# Substitutions in a minibinder against MsrB

The target is peptide methionine sulfoxide reductase MsrB.

Target sequence: MNNDSVEELNQANDDESVHDQAMTEAEWRKELDPEQYHVLRERGTERAFTGKYWDLKDAGTYRCAACGEPLFSSETKYDSGSGWPSFYQPANTHSVKELADHSHGMIRTEVTCAKCDSHLGHVFPDGPPETGLRYCVNSASLDFEKQEEVDAE

Starting binder sequence: NNESVEEAYERAVRQLEELKEEILKSLSPEQQEELRRMVEHMKELLRKKKTAEDVRRLARNFLRYLRRYRENPGYGP

Predicted starting complex, target first:
Amino acid sequence: MNNDSVEELNQANDDESVHDQAMTEAEWRKELDPEQYHVLRERGTERAFTGKYWDLKDAGTYRCAACGEPLFSSETKYDSGSGWPSFYQPANTHSVKELADHSHGMIRTEVTCAKCDSHLGHVFPDGPPETGLRYCVNSASLDFEKQEEVDAE
Amino acid sequence: NNESVEEAYERAVRQLEELKEEILKSLSPEQQEELRRMVEHMKELLRKKKTAEDVRRLARNFLRYLRRYRENPGYGP
């Protein structure tokens, strides 16, 4: 009959996923510094005004500090005054996942890296007019890649 | 506004120190130490600003953060 062909494809996908995408927490702990691990993997929150990027103005790309996936562009970064880096939209429509968080009677939306599920922060509906959204993200979750000058042109 | 960067800095520090002293009255000794470290960090950041406008904007954000310090724990990421 026509069953179980999907299982062979799933096994092949699982092999590549494990090699490329399925790191253990022990491996993450070795690769990430303690603050990065605490924020990205344990859903910690950095203290306001202490991170690398809350006041950074340079042009470039904010990548996931765990897996390198591009998450936010400097073009959508704005000064929220909050003490954390804030963006009004992700770099691409599939860069992040948004998960409902109903704990403690509050309605918040957690934002995670779509590729590795690392914790980034939360999104709020109090952002600027471009989207009305504020992606409030920990600097420890991000690795900034400064845009290089184009010297070949 | 004709305020120099130094004048803006001195005014911002005065405002931060006054608000810090008000908040300290309700804090435990451990919390007091942490707040003092935070305010000194804020002063260092203000000192690096090169224009009075940047000092004023950052000081407003700091004062707003300190006023919320006790009131709104869900504001950040």
């Amino acid at each position: 009959m026509n069953n179980d062909s999907v299982e062979e494809l799933n096994q092949a996908n699982d092999d590549e996923s494990v090699h490329d995408q399925a790191m253990t927490e022990a491996e993450w702990r070795k690769e990430l510094d303690p603050e990065q691990y605490h924020v990205l993997r344990e859903r910690g929150t950095e203290r306001a005004f202490t991170g690398k990027y809350w006041d950074l103005k340079d042009a470039g790309t904010y990548r996931c500090a765990a897996c390198g996936e591009p998450l936010f562009s400097s073009e959508t970064k704005y000064d929220s005054g909050s003490g954390w880096p804030s963006f009004y939209q992700p770099a691409n429509t599939h860069s992040v996942k948004e998960l409902a968080d109903h704990s403690h009677g509050m309605i918040r939306t957690e934002v995670t890296c779509a590729k590795c599920d690392s914790h980034l922060g939360h999104v709020f509906p109090d952002g600027p007019p471009e989207t009305g959204l504020r992606y409030c993200v920990n600097s420890a979750s991000l690795d900034f890649e400064k845009q290089e000058e184009v010297d070949a042109e | 506004n004709n305020e120099s960067v130094e004048e803006a800095y001195e005014r911002a520090v005065r405002q931060l120190e006054e608000l810090k002293e008000e908040i300290l009255k309700s804090l435990s000794p451990e919390q007091q130490e942490e707040l003092r470290r935070m305010v000194e960090h804020m002063k260092e950041l203000l000192r690096k600003k090169k224009t009075a406008e940047d000092v004023r904007r950052l000081a407003r954000n700091f004062l707003r953060y300190l006023r919320r310090y006790r009131e709104n724990p869900g504001y950040g990421p």

All structures and binding outcomes here are computed predictions, and experiments might show something different.

## G76M

How does G76M compare with the starting design?

Prediction: It probably binds about as well. Glycine in the binder's terminal loop only grazes the target, whereas methionine rests against target T45, W84 and H104 and makes a backbone hydrogen bond to target R108. Elsewhere, contacts shuffle and binder R68 approaches the like-charged target R134, which may offset the gains. The starting design remains the incumbent, the best so far.

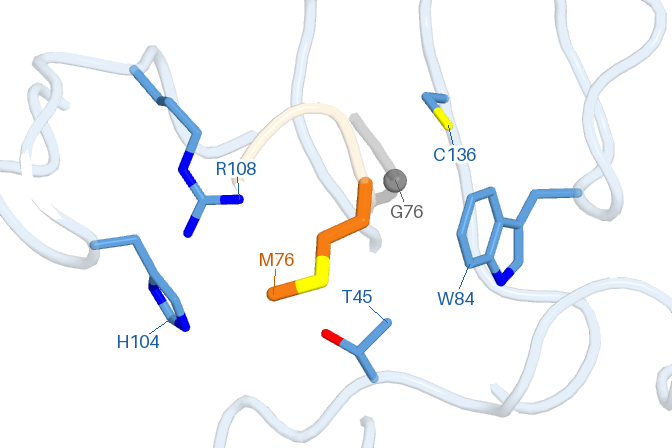
G76M, with the old residue in gray, the new side chain in orange, and target T45, W84, H104 and R108 in blue. These views use one predicted model apiece and draw its polar contacts as dashes; the text counts only contacts that most of the models share.

## N61L

Is the N61L variant a stronger or weaker binder than the incumbent?

Prediction: A weaker one. N61, on binder helix 3, lies against target G81. Leucine is similar in size but nonpolar, so the site may prefer a polar group, though the variant yields no reliable pose to check this against. N61 stays.

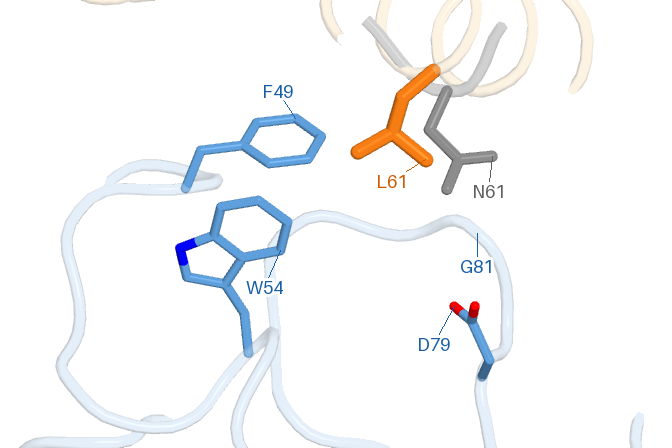
N61L with target F49, W54, D79 and G81.

## P77W

How does P77W rate as a change to binding?

Prediction: Harmful, most likely. The binder's terminal proline nestles among target T45, W84, C136, V137 and N138, and its backbone hydrogen-bonds to T45. Tryptophan may be too bulky for this niche, but the variant cannot be placed with confidence. Proline is retained.

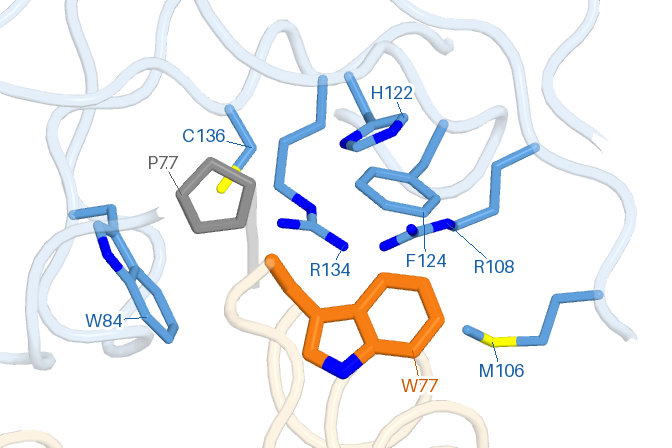
P77W with target W84, R108, H122, F124 and C136.

## F62Y + R64A

How would F62Y + R64A change engagement with the target?

Prediction: It is expected to weaken engagement. On binder helix 3, F62 meets target F49, while R64 only brushes target S80. Burying a new hydroxyl at an aromatic contact could be costly, but with two substitutions and no dependable pose, the cause remains open. Neither is kept.

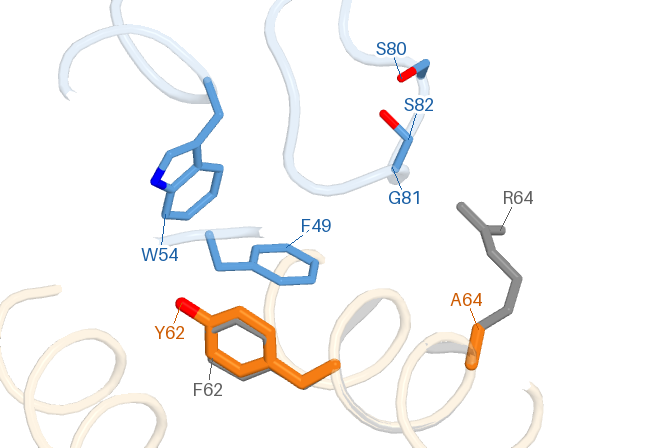
F62Y + R64A laid onto the earlier design's pose, with target F49, W54 and S80.

## F62M + G74Y

If we make F62M + G74Y, do we lose affinity?

Prediction: No, computed affinity is about the same. Methionine preserves the binder's contact with target F49. In the binder's loop, Y74 lies against target H104 and M106 and hydrogen-bonds to H104, where glycine offers little contact. Binder Y75 also gains a backbone hydrogen bond to target R134. The substitutions may each be neutral or may cancel out, and the incumbent stands.

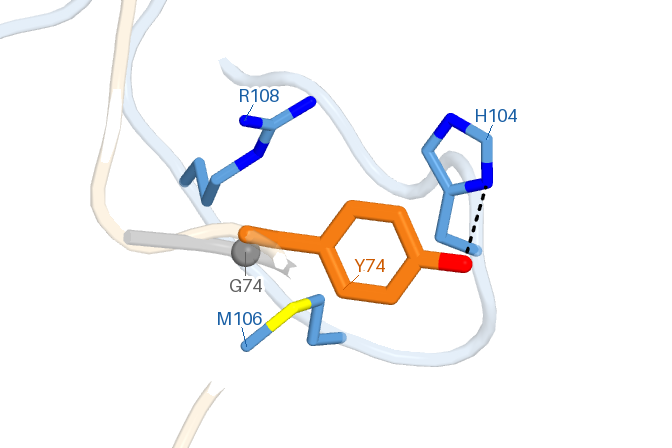
G74Y with target H104, M106 and R108.

## Y75I

How does Y75I perform against the incumbent?

Prediction: It probably outperforms it. Binder Y75 contacts target S82, while isoleucine settles against target F124 and makes a backbone hydrogen bond to target R134. A compact, branched hydrocarbon plausibly suits the nonpolar ring of F124. Elsewhere, binder L45 gains contact with target F49 as binder Y65 loses it. Y75I is carried forward.

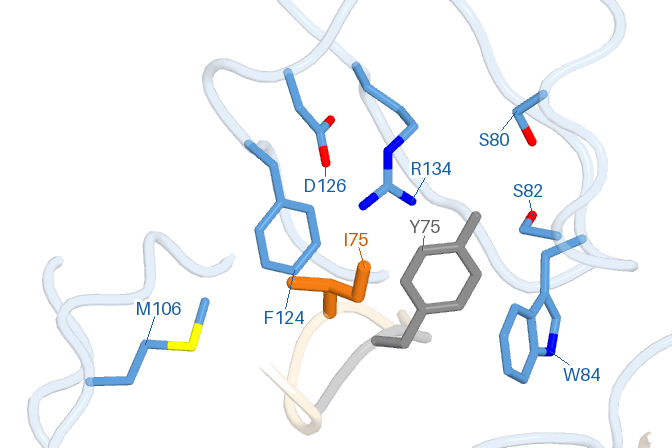
Y75I with target S82, W84, F124 and R134.

## L45F + N61D

Which better describes L45F + N61D: a stronger binder or a weaker one?

Prediction: A weaker one. L45, on binder helix 2, fits against target F49 and W54, but phenylalanine only skims target K57 and D79. Binder N61 hydrogen-bonds to target D79 in the incumbent, whereas aspartate finds no stable partner, perhaps because the two acids repel. Binder H41 also loses its hydrogen bond to the target F49 backbone. Either substitution could be responsible, and both are dropped.

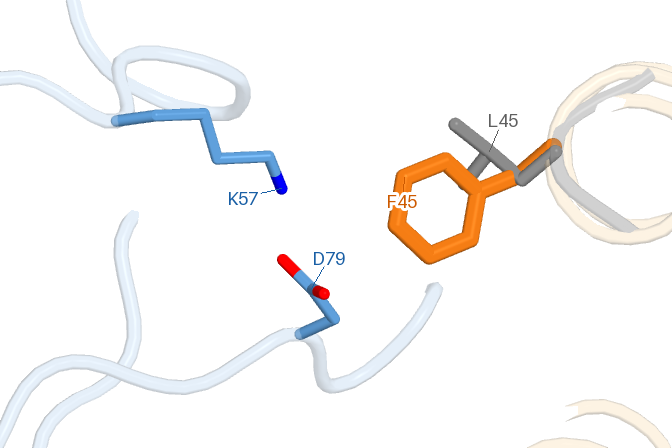
L45F with target K57 and D79, the old binder laid onto the new pose.

## S28D + R37F

How should S28D + R37F be rated for binding?

Prediction: Beneficial, most likely. R37, on binder helix 2, puts a positive charge beside target R47. Phenylalanine keeps that contact without the charge and also reaches target T50, while binder E33 and E34 gain salt bridges to R47. Binder loop position 28 has no lasting target contact before or after. Relief of repulsion is a plausible explanation, although neither substitution is tested alone. Both join the incumbent.

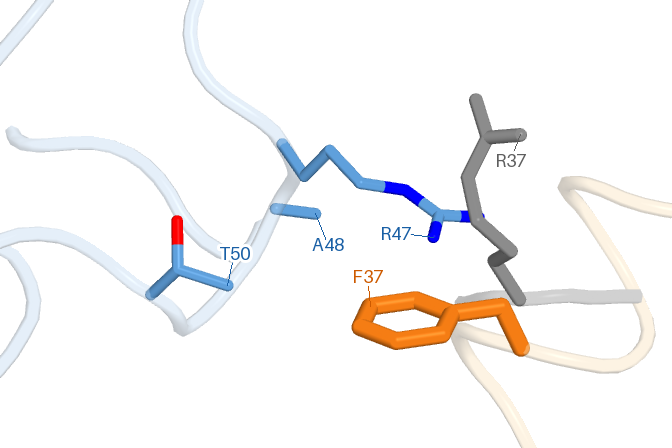
R37F with target R47, A48 and T50.

## I75R

What does I75R do to engagement with the target?

Prediction: It greatly weakens modelled engagement. Arginine still touches target F124 and forms a salt bridge with target D126, but binder R68 loses its own bridge to D126. The backbone hydrogen bond to target R134 also disappears, and the new positive charge sits close to that arginine. The variant seems merely to exchange one salt bridge for another while losing a loop anchor. I75 stays.

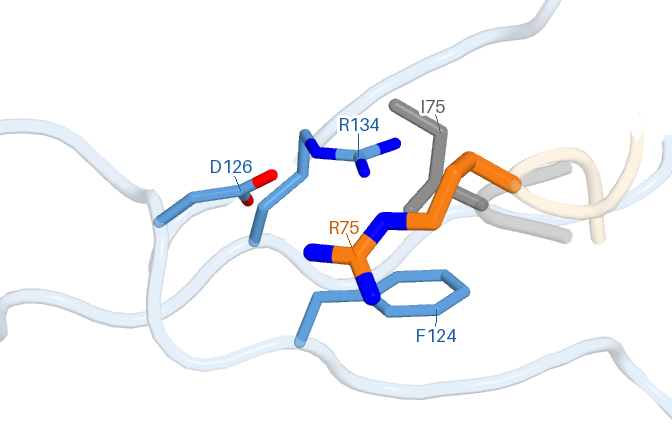
I75R with target F124, D126 and R134.

## H41M

Does H41M cost affinity?

Prediction: No, predicted affinity rises by a large margin. H41, on binder helix 2, touches target F49 and hydrogen-bonds to its backbone. Methionine gives up the bond and keeps the packing. No added contact accounts for the gain, but a flexible, nonpolar side chain may fit the ring better and cost less to remove from water. H41M is carried forward.

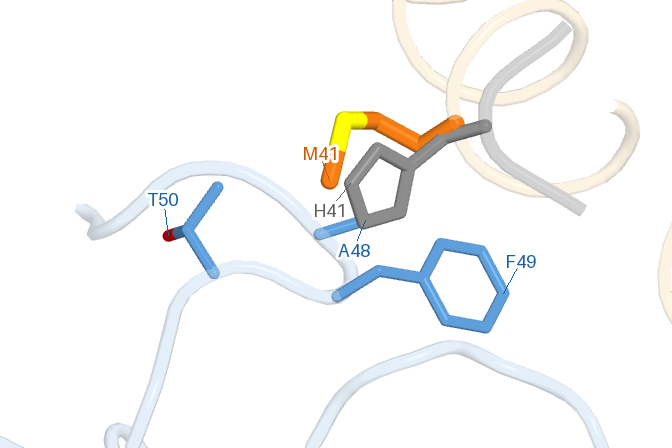
H41M with target A48, F49 and T50.

## M42A + G76S

How does M42A + G76S measure up to the incumbent?

Prediction: It probably falls far short. Shortening M42 on binder helix 2 removes its contact with target F49. In the binder's loop, serine replaces glycine's glancing contacts with packing against target W84 and a backbone hydrogen bond to target R108. Lost hydrophobic cover on F49 could explain the drop, as could a constrained loop. Neither substitution is kept.

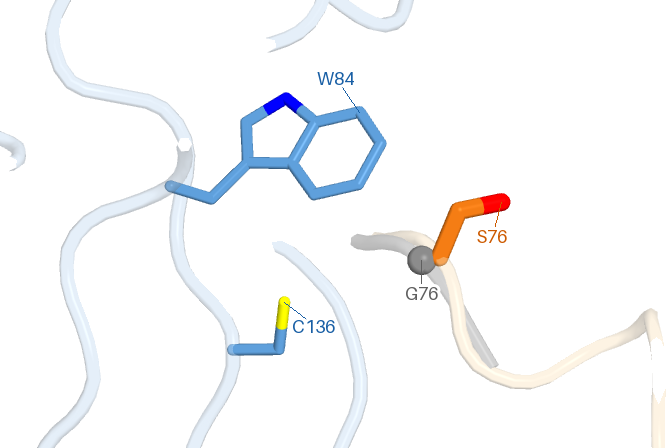
G76S with target W84 and C136.

## Y65A

Does Y65A make a stronger or a weaker binder?

Prediction: A weaker one. Alanine on binder helix 3 still touches target G81 and S82, as tyrosine does. However, binder G74 and I75 lose their backbone hydrogen bonds to target R108 and R134, and I75 leaves target F124. New contacts from binder D28, E30 and Q31 to target H104 apparently do not compensate. The tyrosine ring may help position the terminal loop, and it stays.

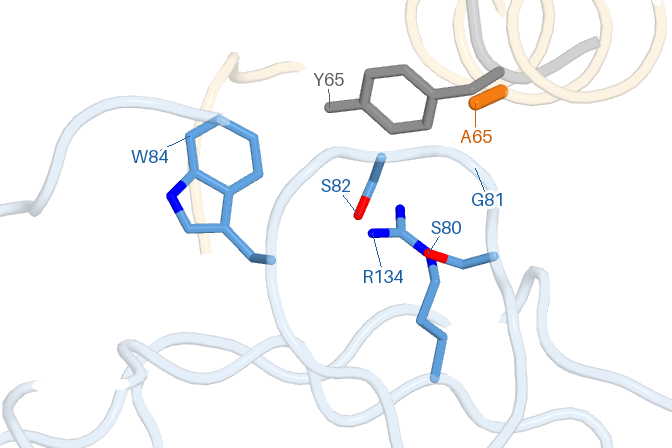
Y65A with target G81, S82, W84 and R134.

## M42F

How does M42F rate as a modification to binding?

Prediction: Neutral, most likely. Both side chains lie against target F49, suggesting that either hydrophobic group can serve here. Added contacts, from binder M38 to target F49 and a salt bridge from binder R57 to target D79, bring no clear advantage. The incumbent keeps M42.

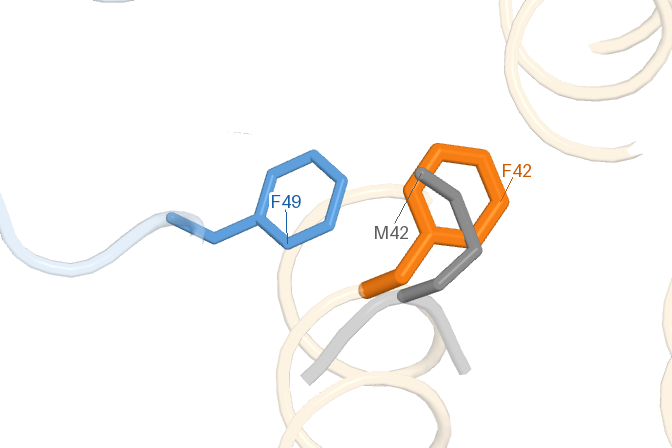
M42F with target F49.

## N61Q

How would N61Q alter the binder's engagement?

Prediction: It leaves computed engagement about the same. Glutamine loses asparagine's hydrogen bond to target D79 and only brushes target D79, S80 and G81. That bond therefore looks dispensable. Given the earlier leucine and aspartate variants, an uncharged polar side chain may matter more than one particular bond. N61 is retained.

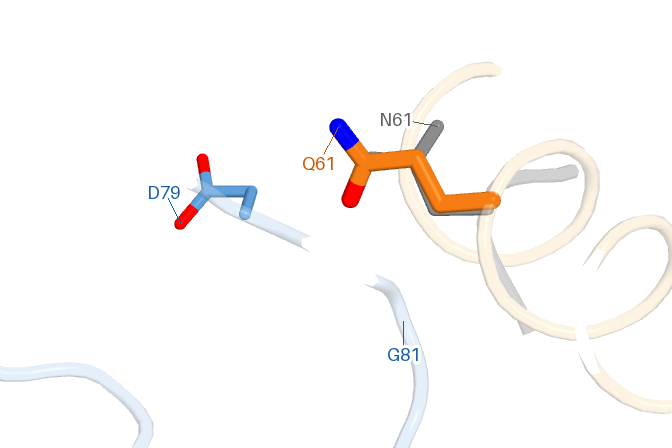
N61Q with target D79 and G81.

## P77I

If we make P77I, is affinity lost?

Prediction: Yes, predicted affinity falls steeply. Like proline, isoleucine contacts target T45, W84, C136, V137 and N138, but the backbone hydrogen bond to T45 is gone, as is the bond from binder N61 to target D79. Together with P77W, this suggests that proline's ring sets a backbone shape that hydrophobic bulk cannot replace. P77 stays.

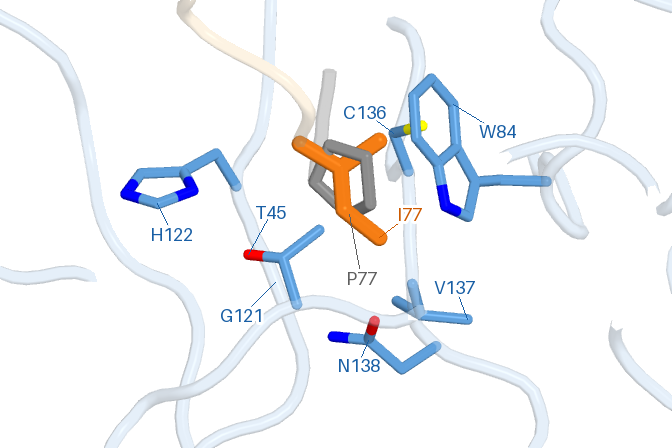
P77I with target T45, W84, C136, V137 and N138.

## M42W + G76Q

How does M42W + G76Q fare against the incumbent?

Prediction: It probably performs far worse. Binder W42 keeps the contact with target F49 and hydrogen-bonds to the backbone of target G81. Binder Q76 adds packing and hydrogen bonds to target R108 and H122, which glycine only grazes. Yet the pose shifts: binder F62 moves from target F49 to G81, and binder E34 and N61 lose their links to target R47 and D79. The extra bulk may displace the binder, though the two effects cannot be separated. Both substitutions are dropped.

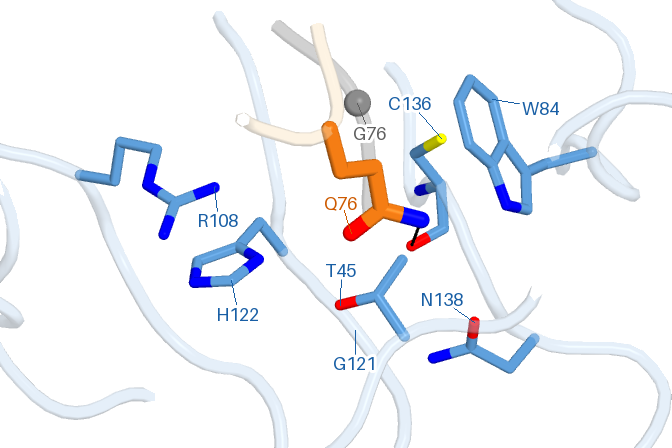
G76Q with target T45, W84, R108, H122 and C136.

## Y65M + I75Y

Is Y65M + I75Y a stronger or weaker binder than the incumbent?

Prediction: A much weaker one. Binder M65 keeps tyrosine's contacts with target G81 and S82 and adds S80. Binder Y75 retains the backbone hydrogen bond to target R134 but trades target F124 for S82 and W84, and binder N61 loses its bond to target D79. Undoing Y75I probably contributes, though the share due to Y65M is unknown. The incumbent stands.

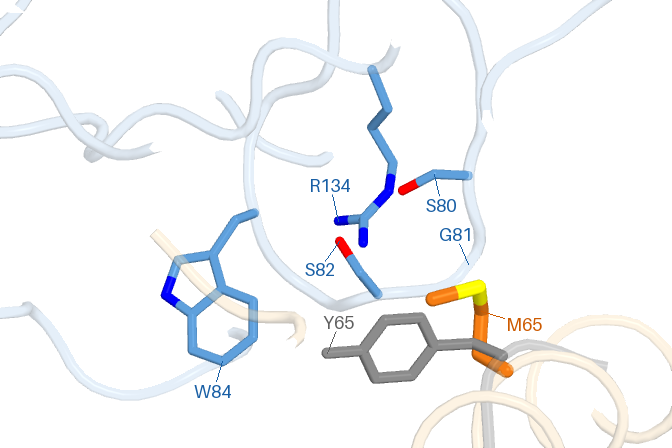
Y65M with target S80, G81 and S82.

## F62M

How does F62M on its own rate for binding?

Prediction: Very harmful, most likely. Methionine contacts target G81 instead of F49. Binder L45 also loses target F49, binder M38 loses target A48, and binder E33 loses its salt bridge to target R47. The ring at position 62 may organize this cluster. The neutral result for F62M + G74Y could reflect compensation by Y74 or the different surrounding sequence. F62 stays.

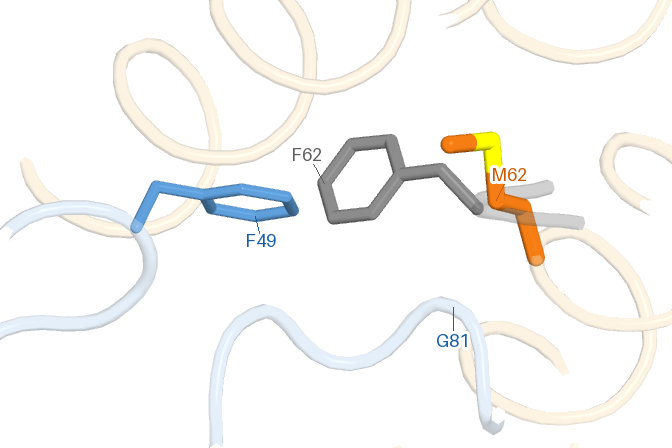
F62M with target F49 and G81.

## Y75I + S28D + R37F + H41M

The best design overall carries these four substitutions. It is predicted to bind far better than the starting design, and its interface is modelled with confidence.

Final binder sequence: NNESVEEAYERAVRQLEELKEEILKSLDPEQQEELRFMVEMMKELLRKKKTAEDVRRLARNFLRYLRRYRENPGIGP

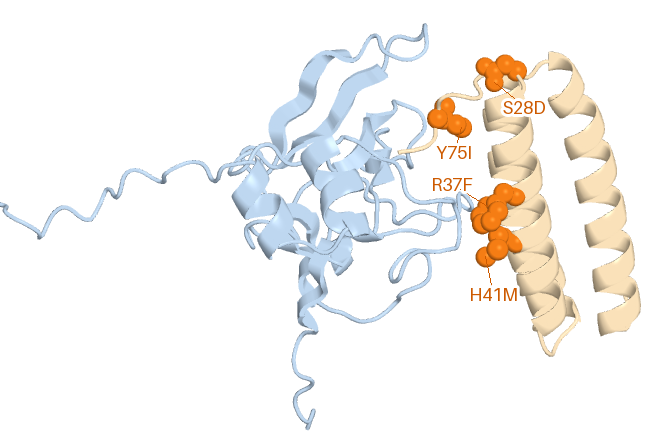
The final complex, with the target in pale blue, the binder in pale orange, and side chains that differ from the start as orange spheres.

## What MsrB wants from a binder

The predictions favor a hydrophobic cluster around target F49, built from binder M41, M42, L45 and F62. Methionine does much better than histidine at 41, position 42 accepts methionine or phenylalanine, and 62 is best left as phenylalanine. Beside target R47, they favor an uncharged ring at binder position 37, with binder E33 and E34 supplying the opposite charge.

On binder helix 3, they favor a neutral amide at 61 near target D79 and tyrosine at 65 against target G81 and S82, while binder R68 pairs with target D126. The binder's terminal loop does best with isoleucine at 75 against target F124 and proline at 77, and its backbone hydrogen-bonds to target R108, R134 and T45.

The predictions argue against replacing binder P77, trimming binder Y65, or adding like charges near target R47, R134 and possibly D79. Enlarging binder G76 adds contacts but brings no predicted gain in any variant tried, so each new contact should be weighed against what it displaces.